User: Which surface does the binder cover? The target is a uracil-DNA glycosylase-like domain-containing protein from Flavobacteriaceae.

Target sequence: MERVSLDPVLPHNPTIFILGTKPGNLELRKQEYYANNGNSFWKIIYELTEEVFSKNYAERIDLLKRNHIAVWDIIESGERVKPGAQNVKNEIPNPVNEIVEMYPSVKQIIFNGQKAHDLYLKHFSKIEGIIYEVVLSTSPANTRFSFREKLNNWKETII

Starting binder, a 65-residue minibinder: MSVKHFIKKSKKYAKKENISQKFLEILIKVAKEFLADRSKSTPEEIEQVEKYLPIFEAKLAKKLQ

Predicted structure:
């Protein structure tokens, strides 16, 4: 079992919890969420919050916290088939529901892509009173949709 | 979350024997954050956080052997 997870970004009173599957290798090396420049996550967040775009990670985390946005991933650890492989087997999930239940302010859980949604349901039951939504993945591997399409989808989904 | 809400949850989890390592790590981190910035906490509330922090640390140490 290899740990393939970052610590969650936890504002004091999160209203929204955004969940991906797991960080990529670059994200793990840097210890930064969505560090790949081809990932549209940060561009989308800055558009949604109408703030001036910054590449500084500390400023990005502060932006999430000011806007009551928590960020985490489903997978805590797993078995790599080969060294450096992107996918893992026999995953152990993070304690997502226990953490969400600590924060009564949470109204919405947003899955960054269908894979995160499916992994969540494999390991967890939905928490009563929370709105669950899937958004178009910000991963650079999602080439089916333009930046504008992803942005519009996120705008229409996040309350 | 408010320190009052954290204390309520801490009382619940202090009684539980089977808490995941990751969840204990997060509880400890949140407790330390309240102790590092006491501006929104009463002295009585800080005493409660100081009570629960070592309990979670002991549970974590037991899991690590």
């Amino acid at each position: 079992m290899e740990r393939v997870s970052l610590d969650p970004v936890l504002p004091h009173n999160p209203t929204i919890f955004i969940l991906g599957t797991k960080p990529g290798n670059l994200e793990l090396r840097k210890q930064e969420y969505y560090a790949n420049n081809g990932n549209s996550f940060w561009k989308i967040i800055y558009e949604l919050t109408e703030e001036v775009f910054s590449k500084n990670y500390a400023e990005r985390i502060d932006l999430l916290k000011r806007n009551h946005i928590a960020v985490w991933d489903i997978i805590e650890s797993g078995e790599r088939v080969k060294p450096g492989a992107q996918n893992v087997k026999n995953e152990i999930p993070n304690p997502v529901n226990e953490i969400v239940e600590m924060y009564p302010s949470v109204k919405q859980i947003i899955f960054n892509g269908q894979k995160a949604h499916d992994l969540y349901l494999k390991h967890f039951s939905k928490i009563e009173g929370i709105i669950y939504e899937v958004v178009l993945s910000t991963s650079p591997a999602n080439t089916r949709f333009s930046f504008r399409e992803k942005l519009n989808n996120w705008k229409e989904t996040i309350i | 979350m408010s320190v009052k809400h954290f204390i309520k949850k801490s009382k619940k989890y202090a009684k539980k024997e089977n808490i995941s390592q990751k969840f204990l790590e997060i509880l400890i981190k949140v407790a330390k954050e309240f102790l590092a910035d006491r501006s929104k906490s009463t002295p009585e509330e800080i005493e409660q956080v100081e009570k629960y922090l070592p309990i979670f640390e002991a549970k974590l140490a037991k899991k690590l052997q």

Reply: It covers a largely hydrophobic patch formed by the target's helical Ile99 and Met102, strand residue Trp72, and loop residues Pro8, Pro95 and Tyr103. The target's Asp7 and Glu98 add negative charge. The binder meets this surface with its N-terminus and first two helices. Every structure and outcome here is computed rather than measured, with binding judged from predicted interfaces.

User: With the starting design as the baseline, which way does p.Met1Phe shift predicted affinity?

Reply: Sharply downward, so the baseline stays. The binder's Met1 packs against the target's Met102 and Tyr103 and forms a backbone-to-backbone hydrogen bond with His12. With phenylalanine, the prediction cannot place the binder reliably. A rigid ring may fit poorly where flexible methionine settles, though there are no new contacts to confirm that.

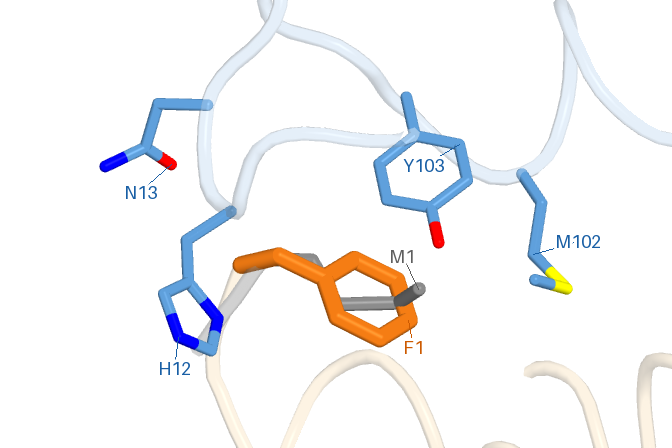
The binder's p.Met1Phe edit, with the old side chain gray, the new one orange, and target residues His12, Asn13, Met102 and Tyr103 blue. Each close-up shows one of several predicted models, with close polar atoms joined by dashes; the discussion ignores those that don't recur across predictions.

User: Classify the predicted effect of p.Lys22Arg: enhancing, neutral or detrimental?

Reply: Strongly enhancing, and this candidate becomes the baseline. In the binder's second helix, Lys22 forms a salt bridge with the target's Asp7 and rests on Trp72 and Pro95. Arginine keeps the Asp7 and Pro95 contacts, leaves Trp72, and packs against Arg3 and Glu76. It also hydrogen-bonds to Ser5, Asn94 and the backbone of Leu6, while the binder's Lys29 gains a salt bridge to Asp7. Arginine's broad, flat tip can engage several partners, which plausibly outweighs the like charge of the target's Arg3.

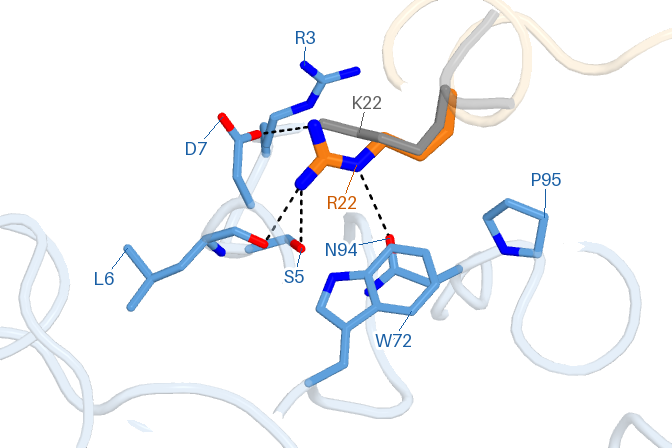
The p.Lys22Arg edit among target residues Arg3, Ser5, Leu6, Asp7, Trp72, Asn94 and Pro95.

User: Does p.Lys9Gln leave predicted binding better or worse than the baseline?

Reply: Neither; it looks about equal, and the edit is not kept. Lys9, in the binder's first helix, only grazes the target's Glu101 and Met102, and glutamine just brushes Met102. The lysine has no salt bridge to lose, which may be why its charge is dispensable.

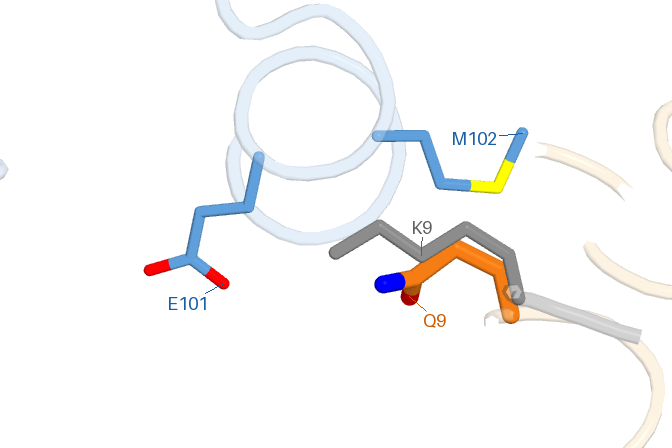
The p.Lys9Gln edit beside target Glu101 and Met102.

User: Does p.Lys29Arg hurt binding?

Reply: No, predicted binding is essentially unchanged, and the baseline keeps lysine. Both side chains reach from the binder's second helix to form a salt bridge with the target's Asp7. Arginine also packs against Asp7 and hydrogen-bonds to the backbone of Pro8, but these additions bring no clear benefit.

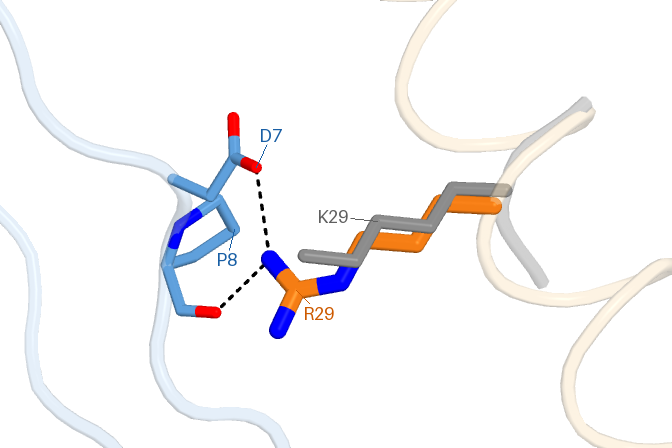
The p.Lys29Arg edit near target Asp7 and Pro8.

User: What's p.Ile26Phe likely to do to binding?

Reply: It is predicted to enhance it, so Phe26 joins Arg22 in the baseline. Ile26, in the binder's second helix, touches the target's Pro8, Trp72 and Ile99. Phenylalanine keeps Ile99 and trades the others for Leu10, Met102 and Tyr103, suggesting that the larger ring fills this hydrophobic area better.

The binder's His5 and Lys9 also settle against Met102, and His5 gains a hydrogen bond to the target's Glu101 backbone. The gain comes despite lost salt bridges from binder Glu25 to target Arg3 and binder Lys29 to target Asp7.

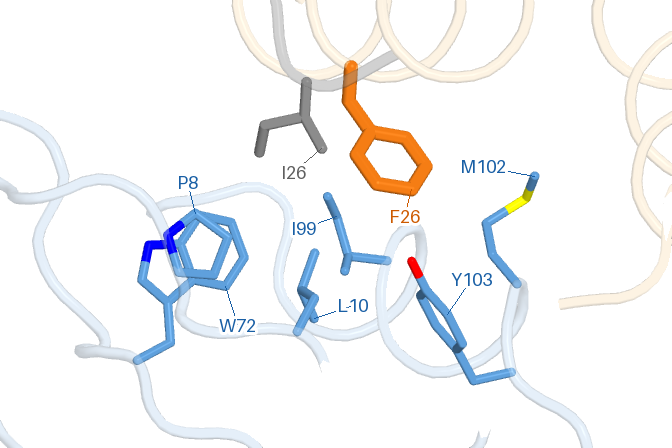
The p.Ile26Phe edit among target Pro8, Leu10, Trp72, Ile99, Met102 and Tyr103.

User: Choose one label for p.Phe23Gln: beneficial, detrimental or neutral.

Reply: Highly detrimental in the prediction, so Phe23 stays. This ring in the binder's second helix lies across the target's Pro95, Glu98, Ile99 and Met102. With glutamine, no dependable binding arrangement emerges. A polar amide is probably a poor cover for such an oily surface, where it would give up water without finding good hydrogen-bond partners.

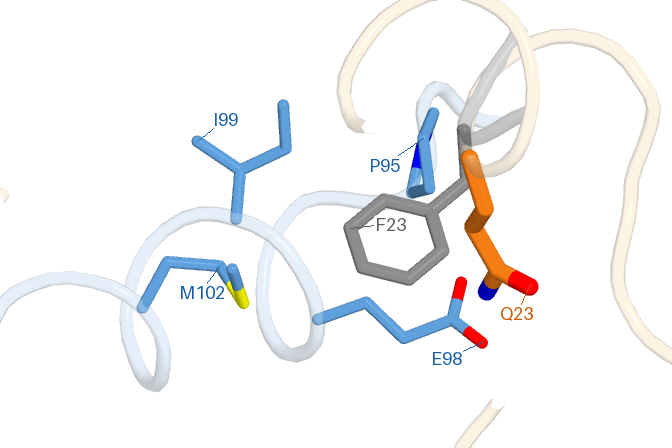
The p.Phe23Gln variant laid onto the earlier design's pose, with target Pro95, Glu98, Ile99 and Met102.

User: Predict the direction in which p.Glu50Lys moves affinity.

Reply: Neither direction; expected affinity is about the same, and the baseline stands. Position 50 is in the binder's third helix, where neither side chain has a lasting contact with the target. That probably explains why even a charge reversal makes little difference.

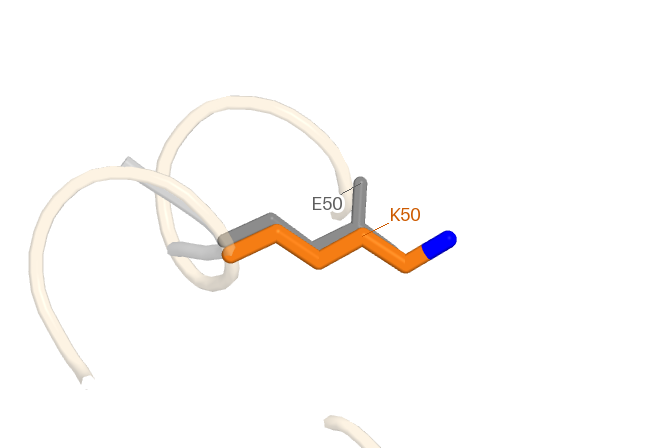
The p.Glu50Lys edit, with no target residue close enough to be drawn.

User: On the current baseline, is p.Lys9Gln enhancing, neutral or detrimental?

Reply: Neutral again in the prediction, and it is not carried forward. The binder's Lys9 now packs against the target's Met102, and glutamine does likewise, presumably using its own carbon stem. Elsewhere, binder Lys12 gains a salt bridge to target Glu101, while binder Lys16 loses one to target Glu98.

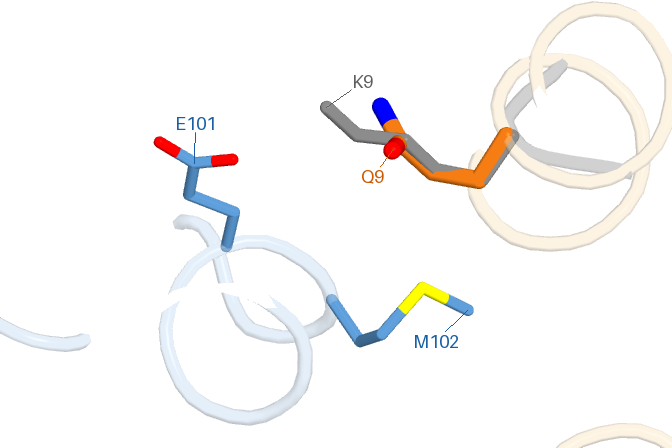
The p.Lys9Gln edit on the Phe26 baseline, beside target Glu101 and Met102.

User: Tell me whether p.Arg22Trp binds better or worse than the baseline.

Reply: Neither; modelled binding is about equal, so Arg22 remains. In this baseline, the binder's arginine lacks its earlier hydrogen bonds to the target's loops. It forms a salt bridge with Asp7 and packs on Trp72 and Pro95, still close to Arg3.

Tryptophan hydrogen-bonds to Asp7, keeps that packing and adds Pro8 and Ile99. Wider hydrophobic contact and relief from the like charge may offset the lost salt bridge. The binder again gains the Lys12 salt bridge and loses that of Lys16.

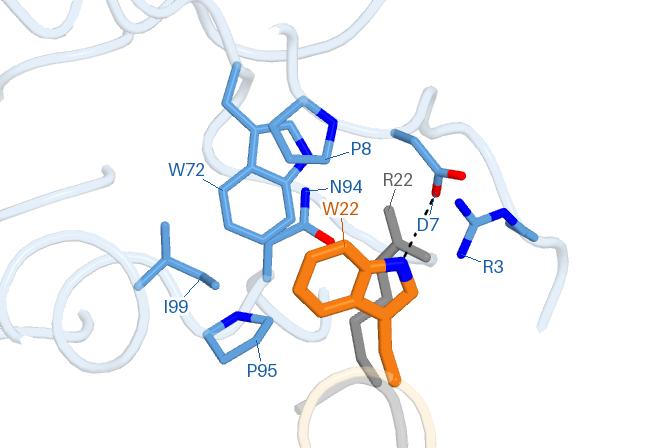
The p.Arg22Trp edit among target Arg3, Asp7, Pro8, Trp72, Asn94, Pro95 and Ile99.

User: Does p.Phe6Leu hurt the binder's binding?

Reply: No, computed binding hardly changes, and the baseline holds. Phe6, in the binder's first helix, leans on the target's Met102, which the smaller leucine only skims. Binder Lys16 also loses its salt bridge to target Glu98. Several other binder residues cover Met102, so this ring may be partly redundant.

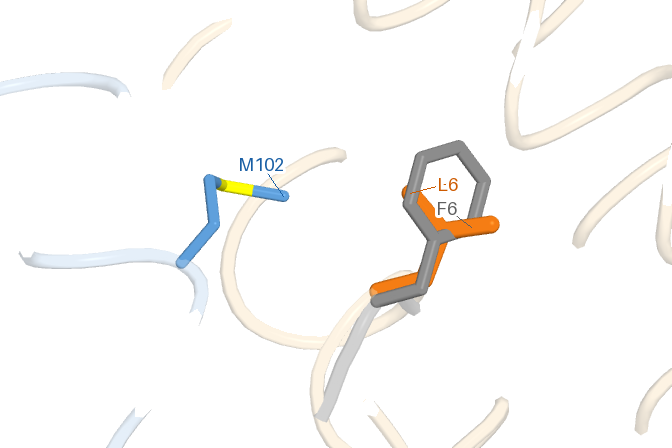
The p.Phe6Leu edit next to target Met102.

User: What's the likely effect of p.Lys40Asn?

Reply: Next to nothing, by the prediction, and it is not adopted. Position 40 lies in a binder loop, and neither lysine nor asparagine engages the target consistently. Exchanging one water-friendly side chain for another there leaves little to gain or lose.

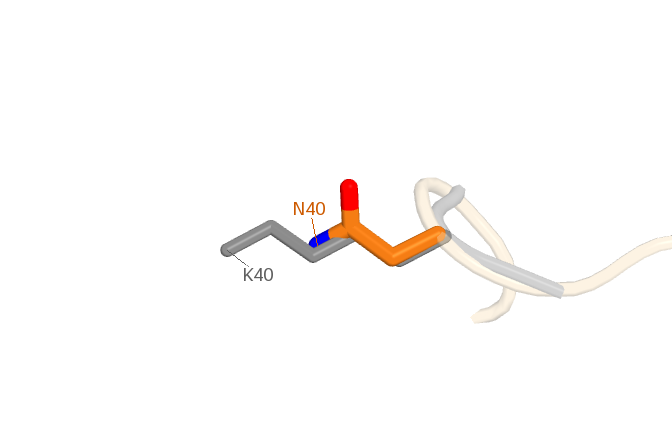
The p.Lys40Asn edit, with no target residue near enough to show.

User: Which label fits p.Phe23Met: beneficial, detrimental or neutral?

Reply: Neutral for predicted binding, so the baseline keeps phenylalanine. Methionine loses the target's Pro95 but still covers Glu98, Ile99 and Met102. The binder's Leu27 comes off Met102, while its Tyr13 gains a hydrogen bond to target Glu98 and its Glu25 regains the salt bridge to target Arg3. Set beside glutamine, this suggests that position 23 needs hydrophobic bulk, though not necessarily a ring.

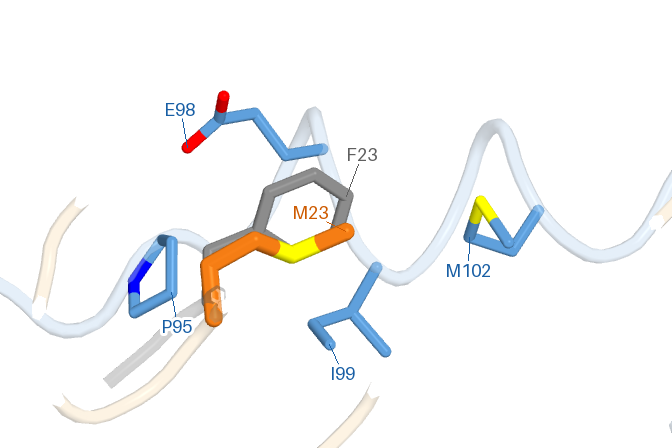
The p.Phe23Met edit against target Pro95, Glu98, Ile99 and Met102.

User: In which direction does p.Arg22His shift affinity?

Reply: Downward; predicted affinity drops, and Arg22 stays. Histidine still packs on the target's Trp72 and Pro95 and finds a hydrogen bond to Glu76, but it loses Asp7. The binder's Lys16 salt bridge also goes, as it does in several neutral candidates.

Histidine may be too short to engage Asp7 from this position, as arginine and tryptophan do. Lysine reaches Asp7 yet fares worse than arginine in the starting design, so a broad side chain probably matters too.

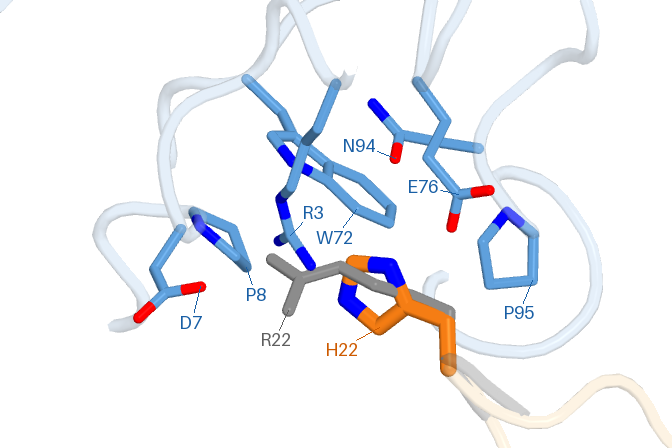
The p.Arg22His edit among target Arg3, Asp7, Pro8, Trp72, Glu76, Asn94 and Pro95.

User: How would you classify p.Phe23Asn: enhancing, neutral or detrimental?

Reply: Severely detrimental in the model, and the baseline is unchanged. The binder's ring no longer covers the target's Pro95, Glu98, Ile99 and Met102, and the complex cannot be predicted with confidence. Asparagine is both short and polar. Since glutamine also fares badly while the similarly sized methionine is tolerated, polarity looks like the main problem.

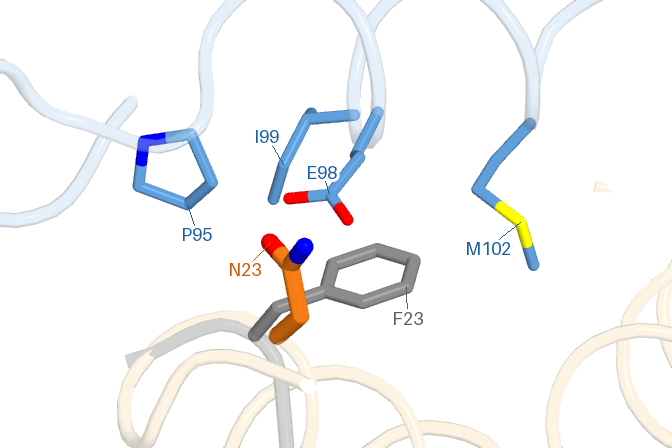
The p.Phe23Asn variant laid onto the earlier design's pose, with target Pro95, Glu98, Ile99 and Met102.

User: Is binding better or worse than the baseline with p.Tyr13Lys?

Reply: It is predicted to be far worse, so Tyr13 stays. This residue in the binder's first helix makes only glancing contact with the target's Glu98 and Met102. Lysine just brushes Glu98, without a salt bridge, and binder His5 loses its hydrogen bond to the target's Glu101 backbone. These small changes do not account for so large a drop.

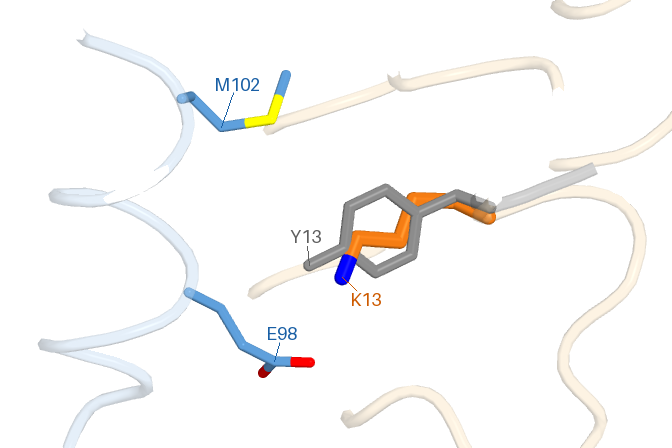
The p.Tyr13Lys edit near target Glu98 and Met102.

User: Does p.Tyr13Ile hurt binding?

Reply: No, predicted binding is essentially unchanged, and the baseline remains. Isoleucine keeps only the light contact with the target's Met102. The binder loses its Lys16 salt bridge and the same His5 hydrogen bond, so that bond alone is unlikely to explain lysine's result. Position 13 may need an uncharged, largely hydrophobic side chain, perhaps to support the binder's own helix packing.

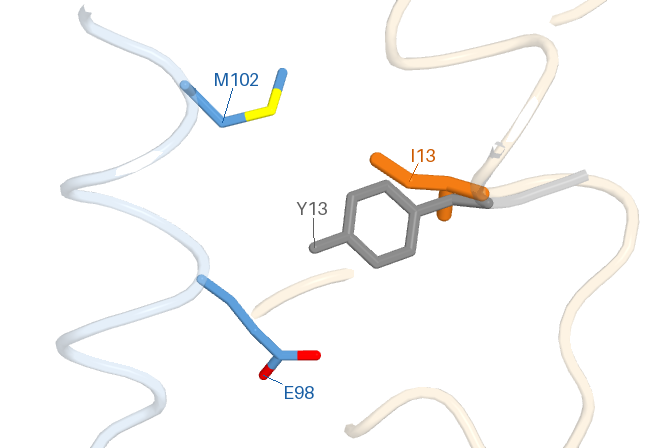
The p.Tyr13Ile edit near target Glu98 and Met102.

User: Which design is best overall?

Reply: The one carrying p.Lys22Arg + p.Ile26Phe. Its predicted binding is far better than that of the starting design, and its interface is modelled with confidence.

Final sequence: MSVKHFIKKSKKYAKKENISQRFLEFLIKVAKEFLADRSKSTPEEIEQVEKYLPIFEAKLAKKLQ

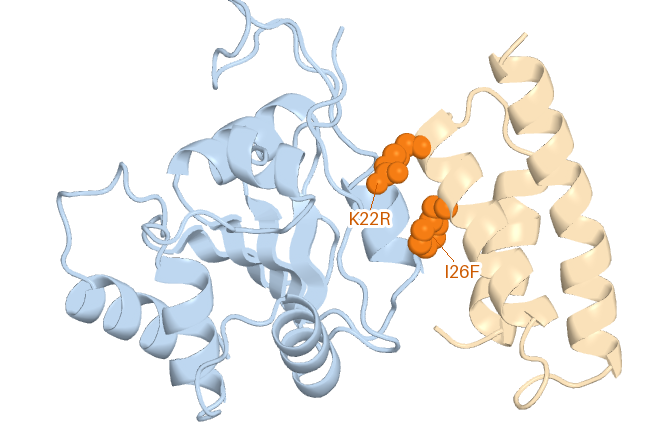
The whole final complex, with the target pale blue, the binder pale orange, and the changed side chains, Arg22 and Phe26, as orange spheres.

User: What does this target want from a binder?

Reply: The predictions favor hydrophobic cover over the target's Ile99 and Met102, supplied by phenylalanine or methionine at binder position 23 and phenylalanine at 26, which also reaches Leu10 and Tyr103. At binder position 22, they favor a long, broad side chain, arginine or tryptophan, that engages the target's Asp7 while lying on Trp72 and Pro95. They also favor keeping the binder's Met1 beside target His12 and Tyr103, with tyrosine or isoleucine at binder position 13.

Binder positions 6, 9, 29, 40 and 50 tolerate the substitutions tried, and outlying salt bridges come and go with little apparent effect. The predictions argue against polar amides at binder position 23, phenylalanine at 1, lysine at 13, and histidine or a return to lysine at 22.